Mutations in an antibody Fv modelled against a bacterial dihydrolipoamide acyltransferase

The target was the dihydrolipoamide acyltransferase component of a bacterial branched-chain alpha-keto acid dehydrogenase complex, possibly a single domain of it.

Target sequence: MPKWGMTMQEGTLAGWEVAVGDSVDEGQPLAAVSTDKVDSDVEAPVSGTVTEICVEKGASVAVGTVLCRIETA

Starting Fv, numbered sequentially along each chain: VH: EVQLVESGPALVKPTQTLTLTCSFSGFSLSTNGLGVSWIRQPPGKALEWLALIFSTDSSDYITYSSSLKTRLTISKDTSKSQVVLTMTNMDPVDTATYYCARVYIERGFGRIYFDLWGRGTLVTVSS VL: QPVLTQPPSASGTPGQRVTISCSGSSSNIERYGVSWYQQVPGTAPKLLIYGDNKRPSGVPDRFSGSKSATSASLAISGLQSEDEADYYCAARLNIYTASLVFGGGTKLTVL

A model of the two together, with the target as the first chain:
């Protein structure tokens, strides 16, 4: 079942810690979003495999933007 | 006992579609991080990666060489332990030995490598 | 420009140490390193080095790998006549797709 890595802050996607095909654990950092007030990590909501990276480094993102897809067991 | 074997036509005419089958044994594509890839090698030339497929829990992940992606289709048949590659609009420059190989994607780093190769099958494209 | 560049040939005498380079970019080599493959003429390639410097079972420890920001190197110490083969590096291209490329290959001659 697919799950989504999703930002809870607007800002700029600062970078990725994972690549398509990576296995990740729940809570593992996936990406960082830079804002004018704070930097925040987007963490994996479940353990699984990253199957898509939806947003490139440097892109502007809004609250609730889906950043990547994770397929679970 | 783990092995992969390529099969398909030895001779294809220009413009025809090539269909190659990779029959494998001793492992399952449902194992985390395992997949199958196709690589070719024109006579006397370098290896060229073509495509890979690996299974996720709910579907398959597929990717193709960017220069050839409009001509390639990869699929699996789990009931037969086979992976199939088709390549459309064959041309004499596509003459090569075609290999299938088991591919791993390394956890945490996303590195990709081929740990076991088939013997290869020569496909000649000629009028 | 090829994404990964290898010298087309290398040579050495038995017992010597030989290195084979694989030049790329920081976006592929620094991030992912390379894997190395040996292809004896007339045979399929086999995996020689993967990960940072890991060897599959059956590969002697005289084969080793290293990398820097934009290049990787395969080292063969104690060169033997059976090491005469073609050697290929391969690297992942980017994070967005599980795609990769091979180097052009290096023909190693044992004199």
């Amino acid at each position: 079942m697919p799950k989504w890595g999703m930002t809870m802050q607007e800002g700029t996607l600062a970078g990725w810690e994972v690549a398509v095909g990576d296995s990740v654990d729940e809570g593992q950092p996936l990406a960082a979003v830079s804002t004018d007030k704070v930097d925040s990590d987007v963490e994996a909501p479940v353990s699984g495999t990253v199957t898509e990276i939806c947003v490139e480094k440097g892109a502007s993102v809004a609250v609730g933007t889906v950043l990547c897809r994770i397929e679970t067991a | 006992e783990v092995q992969l074997v390529e099969s398909g036509p030895a001779l294809v005419k220009p413009t025809q579609t090539l269909t190659l089958t990779c029959s494998f044994s001793g492992f399952s594509l449902s194992t985390n991080g395992l997949g199958v890839s196709w690589i070719r090698q024109p006579p006397g030339k370098a290896l060229e990666w073509l495509a890979l497929i690996f299974s996720t829990d709910s579907s398959d992940y597929i990717t193709y060489s960017s220069s050839l992606k409009t001509r390639l289709t990869i699929s699996k048949d789990t009931s037969k332990s086979q992976v199939v590659l088709t390549m459309t609009n064959m041309d004499p420059v596509d003459t090569a030995t075609y290999y299938c190989a088991r591919v791993y994607i390394e956890r945490g780093f996303g590195r990709i490598y081929f740990d076991l190769w088939g013997r290869g099958t020569l496909v000649t494209v000629s009028s | 420009q090829p994404v990964l560049t290898q010298p087309p040939s290398a040579s050495g005498t038995p017992g010597q140490r030989v290195t084979i380079s694989c030049s790329g970019s920081s976006s592929n080599i620094e991030r992912y390193g390379v894997s190395w493959y040996q292809q004896v003429p007339g045979t399929a390639p086999k995996l020689l080095i993967y990960g940072d410097n890991k060897r599959p079972s059956g590969v002697p420890d005289r084969f080793s790998g290293s990398k820097s920001a934009t290049s990787a190197s395969l080292a063969i110490s104690g060169l033997q006549s059976e090491d005469e083969a073609d050697y290929y590096c391969a690297a992942r291209l980017n994070i967005y797709t599980a795609s990769l490329v091979f180097g052009g290959g290096t023909k190693l001659t044992v004199l």

All structures and binding changes were computed, not measured, and reflect how a predictive model rated each variant's interface.

Round 1 introduced heavy T56V in CDR-H2, where the threonine lay against target Glu71. Predicted affinity fell relative to the starting design, which remained the incumbent. The variant could not be placed on the target with confidence. Valine keeps threonine's shape without its hydroxyl, but the contacts did not show why that mattered here.

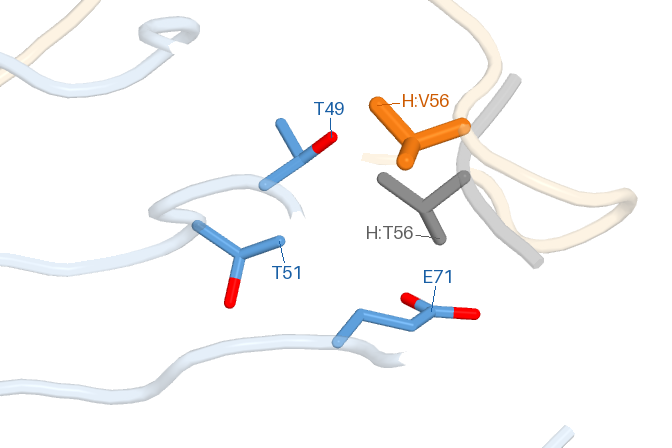
Heavy T56V is shown with target Thr49, Thr51 and Glu71, with the old side chain in gray, the new one in orange and target residues in blue. The close-ups each come from a single predicted structure, whose polar contacts are dashed; the text counts only contacts that most of the models share.

Round 2 paired heavy S58N with heavy R107Q. Ser58 donated a hydrogen bond to target Glu71, while Arg107, in CDR-H3, rested on target Ser23 and formed a salt bridge with Asp25. The pair was predicted to impair binding, and no reliable pose emerged. Neutral glutamine cannot form a salt bridge, a plausible cost, although Asn58 may also have contributed.

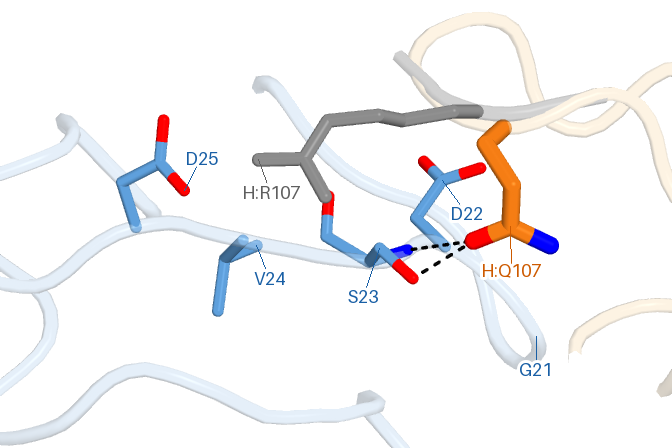
Heavy R107Q is shown with target residues Gly21 to Asp25.

Round 3 tested heavy R107F alone, again replacing the partner of target Ser23 and Asp25. Predicted affinity dropped, and the binding mode became uncertain. An aromatic ring offers bulk but no counter-charge for Asp25, so the position probably depended on arginine's positive charge.

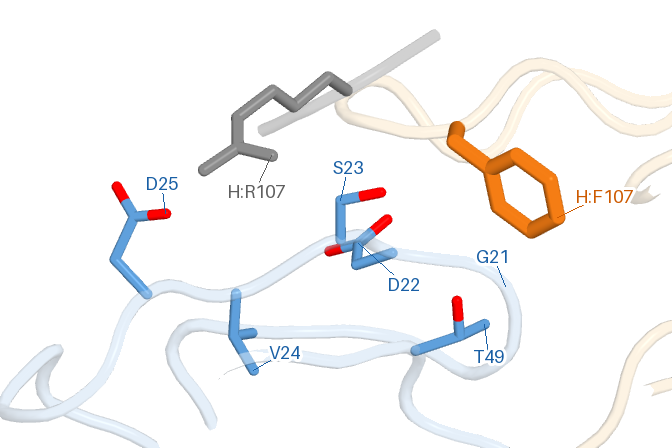
Heavy R107F is shown with target Gly21 to Asp25 and Thr49.

Round 4 combined light R31D, I95A and T97I. Arg31, in CDR-L1, grazed target Trp16, Glu17 and Val18. In CDR-L3, Ile95 packed against target Trp16, Ala19 and Ile53 and made a backbone hydrogen bond with Val20, which Thr97 only brushed. The set was predicted to impair binding and yielded no dependable complex. Placing an aspartate near target Glu17 may have been repulsive, but the effects could not be separated.

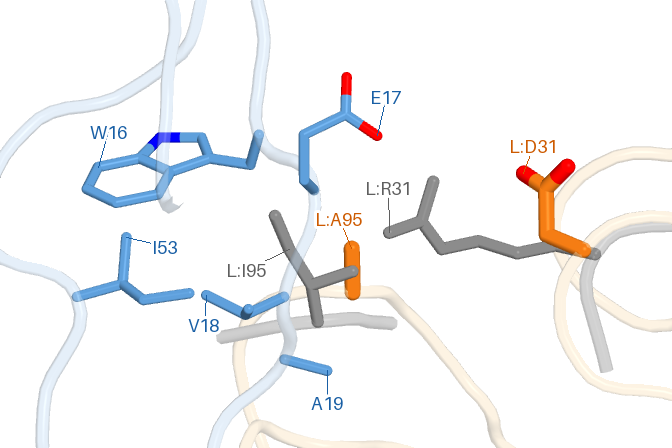
Light I95A and R31D, superposed on the earlier design's pose, are shown with target Trp16 to Ala19 and Ile53.

Round 5 brought heavy D57S, heavy F109K and light I95P. Heavy Asp57 lay against target Thr72 and Ala73, heavy Phe109 skimmed Asp22, and light Ile95 covered Trp16, Ala19 and Ile53 while bonding to the Val20 backbone. Predicted affinity rose, and the variant became the incumbent with all three mutations. Ser57 hydrogen-bonded to the backbone of target Thr72 and still touched Ala73, and the Lys109 backbone bonded to Asp22. Pro95 kept the Ala19 and Val20 contacts but gave up Trp16 and Ile53, while light Arg31 gained a hydrogen bond to the Trp16 backbone. Removing an acid and adding a base probably suited this acidic surface, and proline may have stiffened CDR-L3, though no mutation could be credited individually.

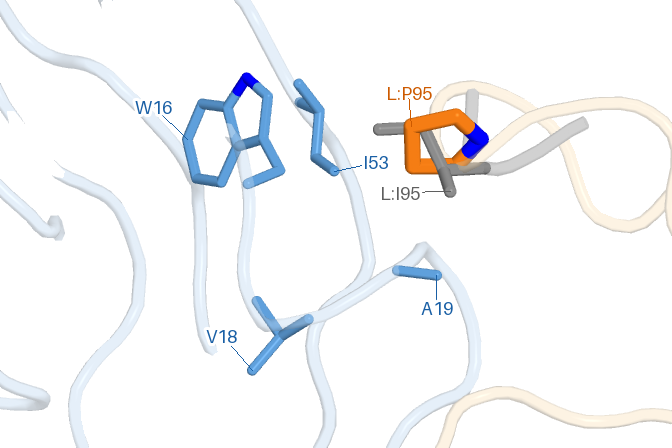
Light I95P is shown with target Trp16, Val18, Ala19 and Ile53.

Round 6 revisited heavy T56V, now with light Y32F. In the incumbent, heavy Thr56 touched target Thr51 and hydrogen-bonded to Glu71, and light Tyr32 made only glancing contact with Ala19. The pair was predicted to improve binding and was carried forward. Val56 packed against target Thr49, Thr51 and Glu71, Phe32 settled onto Ala19, and light Arg31 added a hydrogen bond to the Val18 backbone. Each mutation removed a hydroxyl, which may have favored nonpolar packing. Since T56V alone had lowered predicted affinity in round 1, either its effect depended on the surrounding sequence or Y32F supplied the gain.

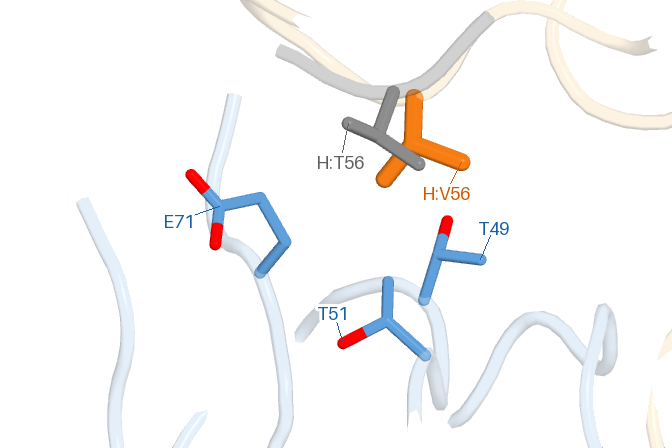
Heavy T56V is shown with target Thr49, Thr51 and Glu71.

Round 7 made heavy S57H, I105Y and G110T. Ser57 bonded to the backbone of target Thr72, Ile105 sat on Gly21, and the Gly110 backbone bonded to Asp22. Predicted affinity fell sharply, leaving no trustworthy pose. Every replacement was larger than the original, so crowding was a likely cause, perhaps where CDR-H3 closely approached Gly21 and Asp22.

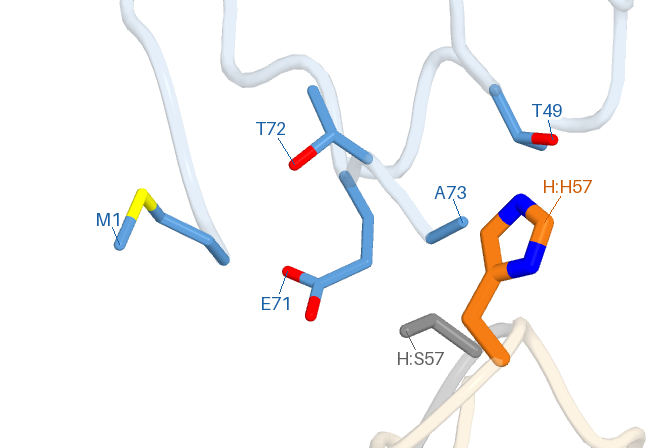
Heavy S57H is shown with target Thr49, Glu71, Thr72 and Ala73.

Round 8 restored two starting residues through heavy S57D and light P95I. Ser57 held its bond to target Thr72, and Pro95 touched Ala19 and bonded to the Val20 backbone. The reversion was predicted to impair binding. Ile95 regained target Trp16 and Ile53, but Asp57 merely touched Thr72. Hydrogen bonds also vanished from heavy Gly108 and Lys109 to target Asp22, and from light Arg31 to Val18. The extra packing apparently did not repay these losses, suggesting that Ser57, Pro95 or both helped seat the other loops.

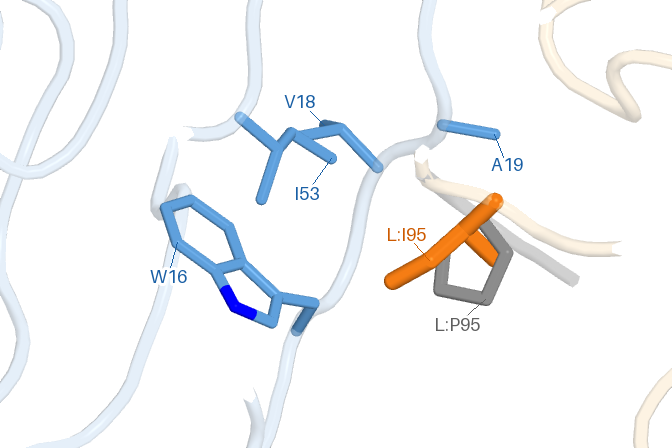
Light P95I is shown with target Trp16, Val18, Ala19 and Ile53.

Round 9 tested heavy S55D, at a CDR-H2 serine with no consistent target contact. Predicted affinity fell steeply. Asp55 did not engage the target either, yet the backbones of heavy Gly108 and Lys109 lost their bonds to Asp22. The effect seemed indirect, perhaps through a shift in the loops or longer-range repulsion from the acidic target.

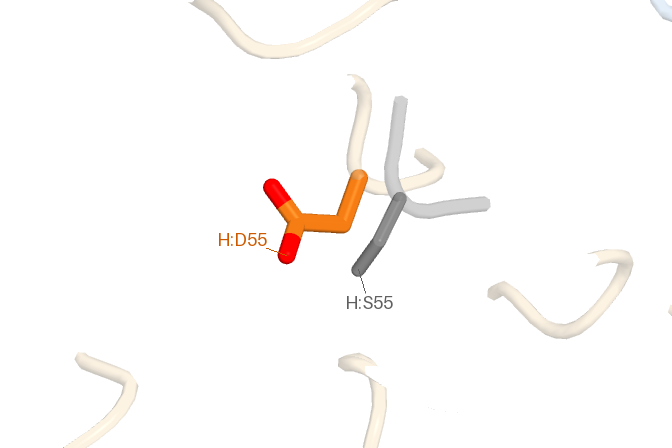
Heavy S55D is shown, with no target residue near enough to be drawn.

Round 10 combined heavy S57V, heavy I105Y and light Y96K. Heavy Ser57 bonded to target Thr72, and heavy Ile105 lay on Gly21. Light Tyr96 packed against target Trp16, Ile53 and Glu56 and hydrogen-bonded to the Lys57 backbone. The combination was predicted to impair binding severely, and its placement was unresolved. Valine lacks serine's hydroxyl, and lysine would be a poor substitute for tyrosine's broad ring. I105Y, shared with round 7, was also suspect but was never tested alone.

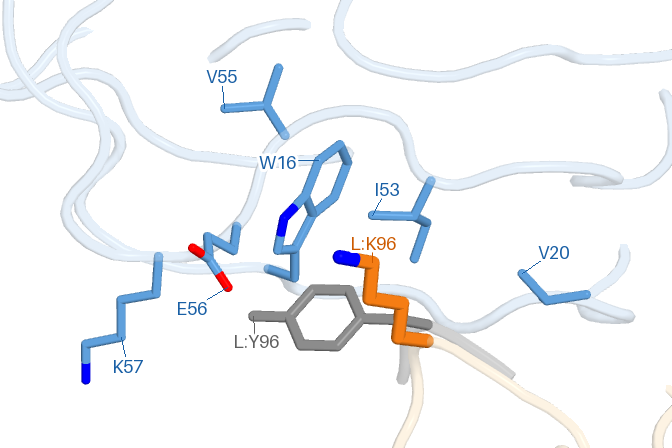
Light Y96K is shown with target Trp16, Ile53, Glu56 and Lys57 among its neighbors.

Round 11 joined heavy G33R, in CDR-H1, to heavy S55D. Neither original residue touched the target consistently. Predicted affinity declined, though less than with S55D alone. Arg33 just reached target Ser23, Asp55 remained out of contact, and heavy Lys109 lost its bond to Asp22 while Gly108 kept its own. The arginine may have partly offset the added negative charge.

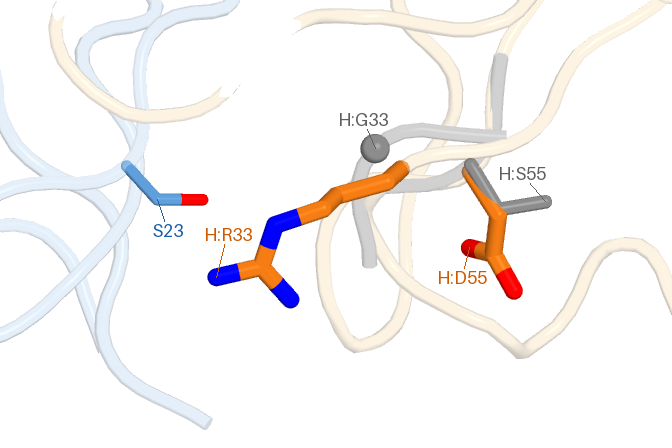
Heavy G33R and S55D are shown with target Ser23.

Round 12 introduced heavy G35Q, at another CDR-H1 glycine without a lasting target contact. The mutation was predicted to improve binding and entered the incumbent. Gln35 itself stayed clear of the target, but CDR-H2 contacts rearranged. Heavy Phe54 gained target Val20, heavy Tyr61 moved from Val20 to Thr51 and hydrogen-bonded to Glu71, and heavy Val56 left Thr51. The new side chain probably acted by supporting the neighboring loop in a better position.

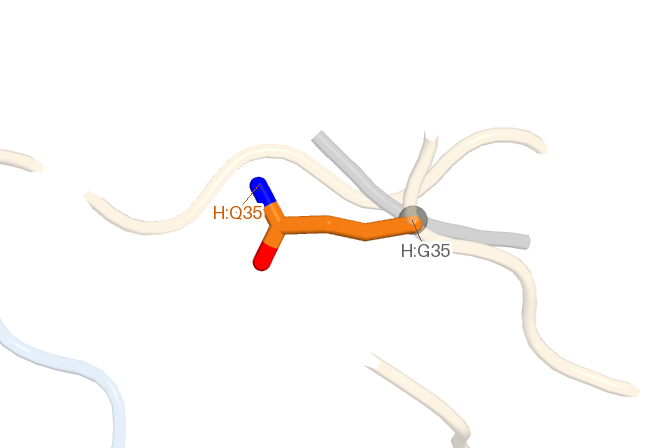
Heavy G35Q is shown, with no target residue near enough to be drawn.

Round 13 comprised heavy S59T, heavy G108Y and light R31K. Heavy Ser59 grazed target Glu71, the heavy Gly108 backbone bonded to Asp22, and light Arg31 bonded to the Trp16 backbone. A large fall in predicted affinity followed. All these contacts survived, and Tyr108 even added a hydrogen bond to target Asp25 and packing on Gln28. The contacts therefore did not explain the result, although replacing glycine might have strained CDR-H3.

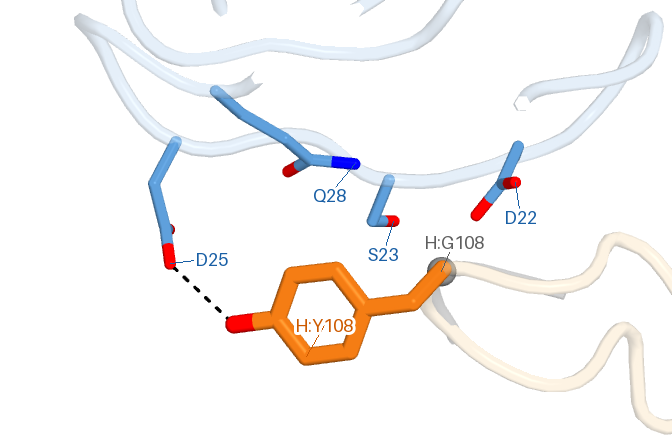
Heavy G108Y is shown with target Asp22, Ser23, Asp25 and Gln28.

Round 14 made heavy S57N, Y61D and R107L. Ser57 now only brushed target Glu71, Thr72 and Ala73. Tyr61 engaged Thr51 and Glu71, and Arg107 engaged Ser23 and Asp25. Predicted affinity dropped markedly, and no convincing complex formed in the model. Leucine could not keep the salt bridge, and Asp61 would replace a hydrogen-bond donor with a like charge near Glu71. Either could have been costly.

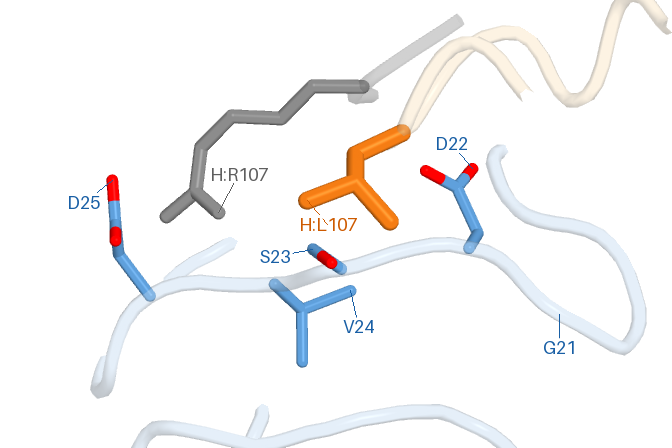
Heavy R107L, superposed on the earlier design's pose, is shown with target Gly21 to Asp25.

Round 15 combined heavy Y61W, heavy G110E and light P95V. Heavy Tyr61 touched target Thr51 and bonded to Glu71, heavy Gly110 bonded to Asp22, and light Pro95 met Ala19 and Val20. These mutations were predicted to impair binding greatly, and the pose was indeterminate. Glu110 would bring bulk and negative charge beside Asp22, tryptophan lacks tyrosine's hydroxyl, and valine lacks proline's rigidity. Their separate contributions remained unknown.

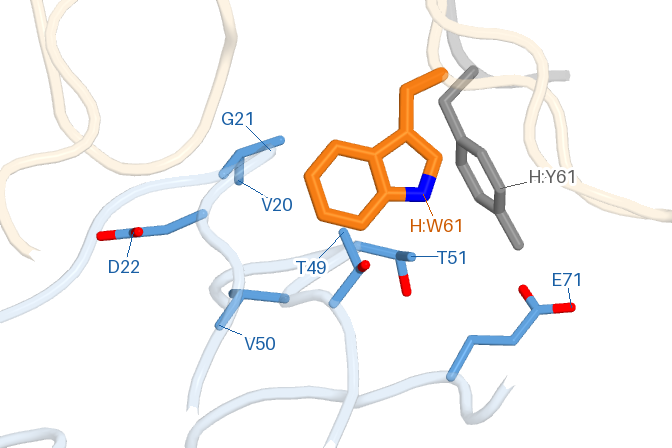
Heavy Y61W, superposed on the earlier design's pose, is shown with target Val20, Thr51 and Glu71 among its neighbors.

The best design overall was the incumbent from round 12, carrying heavy G35Q, T56V, D57S and F109K and light Y32F and I95P. Its predicted affinity was far above that of the start, and its interface was modelled with confidence.

Final sequence: VH: EVQLVESGPALVKPTQTLTLTCSFSGFSLSTNGLQVSWIRQPPGKALEWLALIFSVSSSDYITYSSSLKTRLTISKDTSKSQVVLTMTNMDPVDTATYYCARVYIERGKGRIYFDLWGRGTLVTVSS VL: QPVLTQPPSASGTPGQRVTISCSGSSSNIERFGVSWYQQVPGTAPKLLIYGDNKRPSGVPDRFSGSKSATSASLAISGLQSEDEADYYCAARLNPYTASLVFGGGTKLTVL

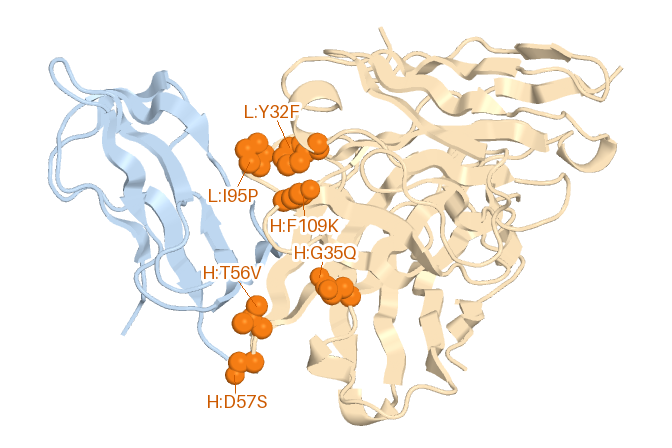
The final complex is shown with the target in pale blue, the binder in pale orange and side chains that differ from the start as orange spheres.

The predictions favored a binder that gripped the target from Trp16 to Asp25 and flanked that stretch on both sides. In CDR-H3, they favored a positive arginine at heavy 107 for target Asp25, isoleucine at 105 over Gly21, and a Gly108, Lys109, Gly110 backbone directed at Asp22. In CDR-H2, they favored aromatic Phe54 on target Val20 and Gly21, compact Val56 by Thr49 in the improved background, a small serine at 57, and Tyr61 donating a hydrogen bond to Glu71, with heavy Gln35 apparently helping indirectly. On the light chain, they favored Phe32 and Pro95 against target Ala19, Arg31 and Arg92 bonding to the Trp16 and Val20 backbones, and the Tyr96 ring on Ile53 and Glu56.

The predictions most clearly disfavored replacing heavy Arg107 with an uncharged residue and placing aspartate at heavy 55. On evidence from combined mutations only, they also argued against other added acids and against larger side chains at heavy 57, 105, 108 and 110. Additional contacts did not by themselves raise predicted affinity.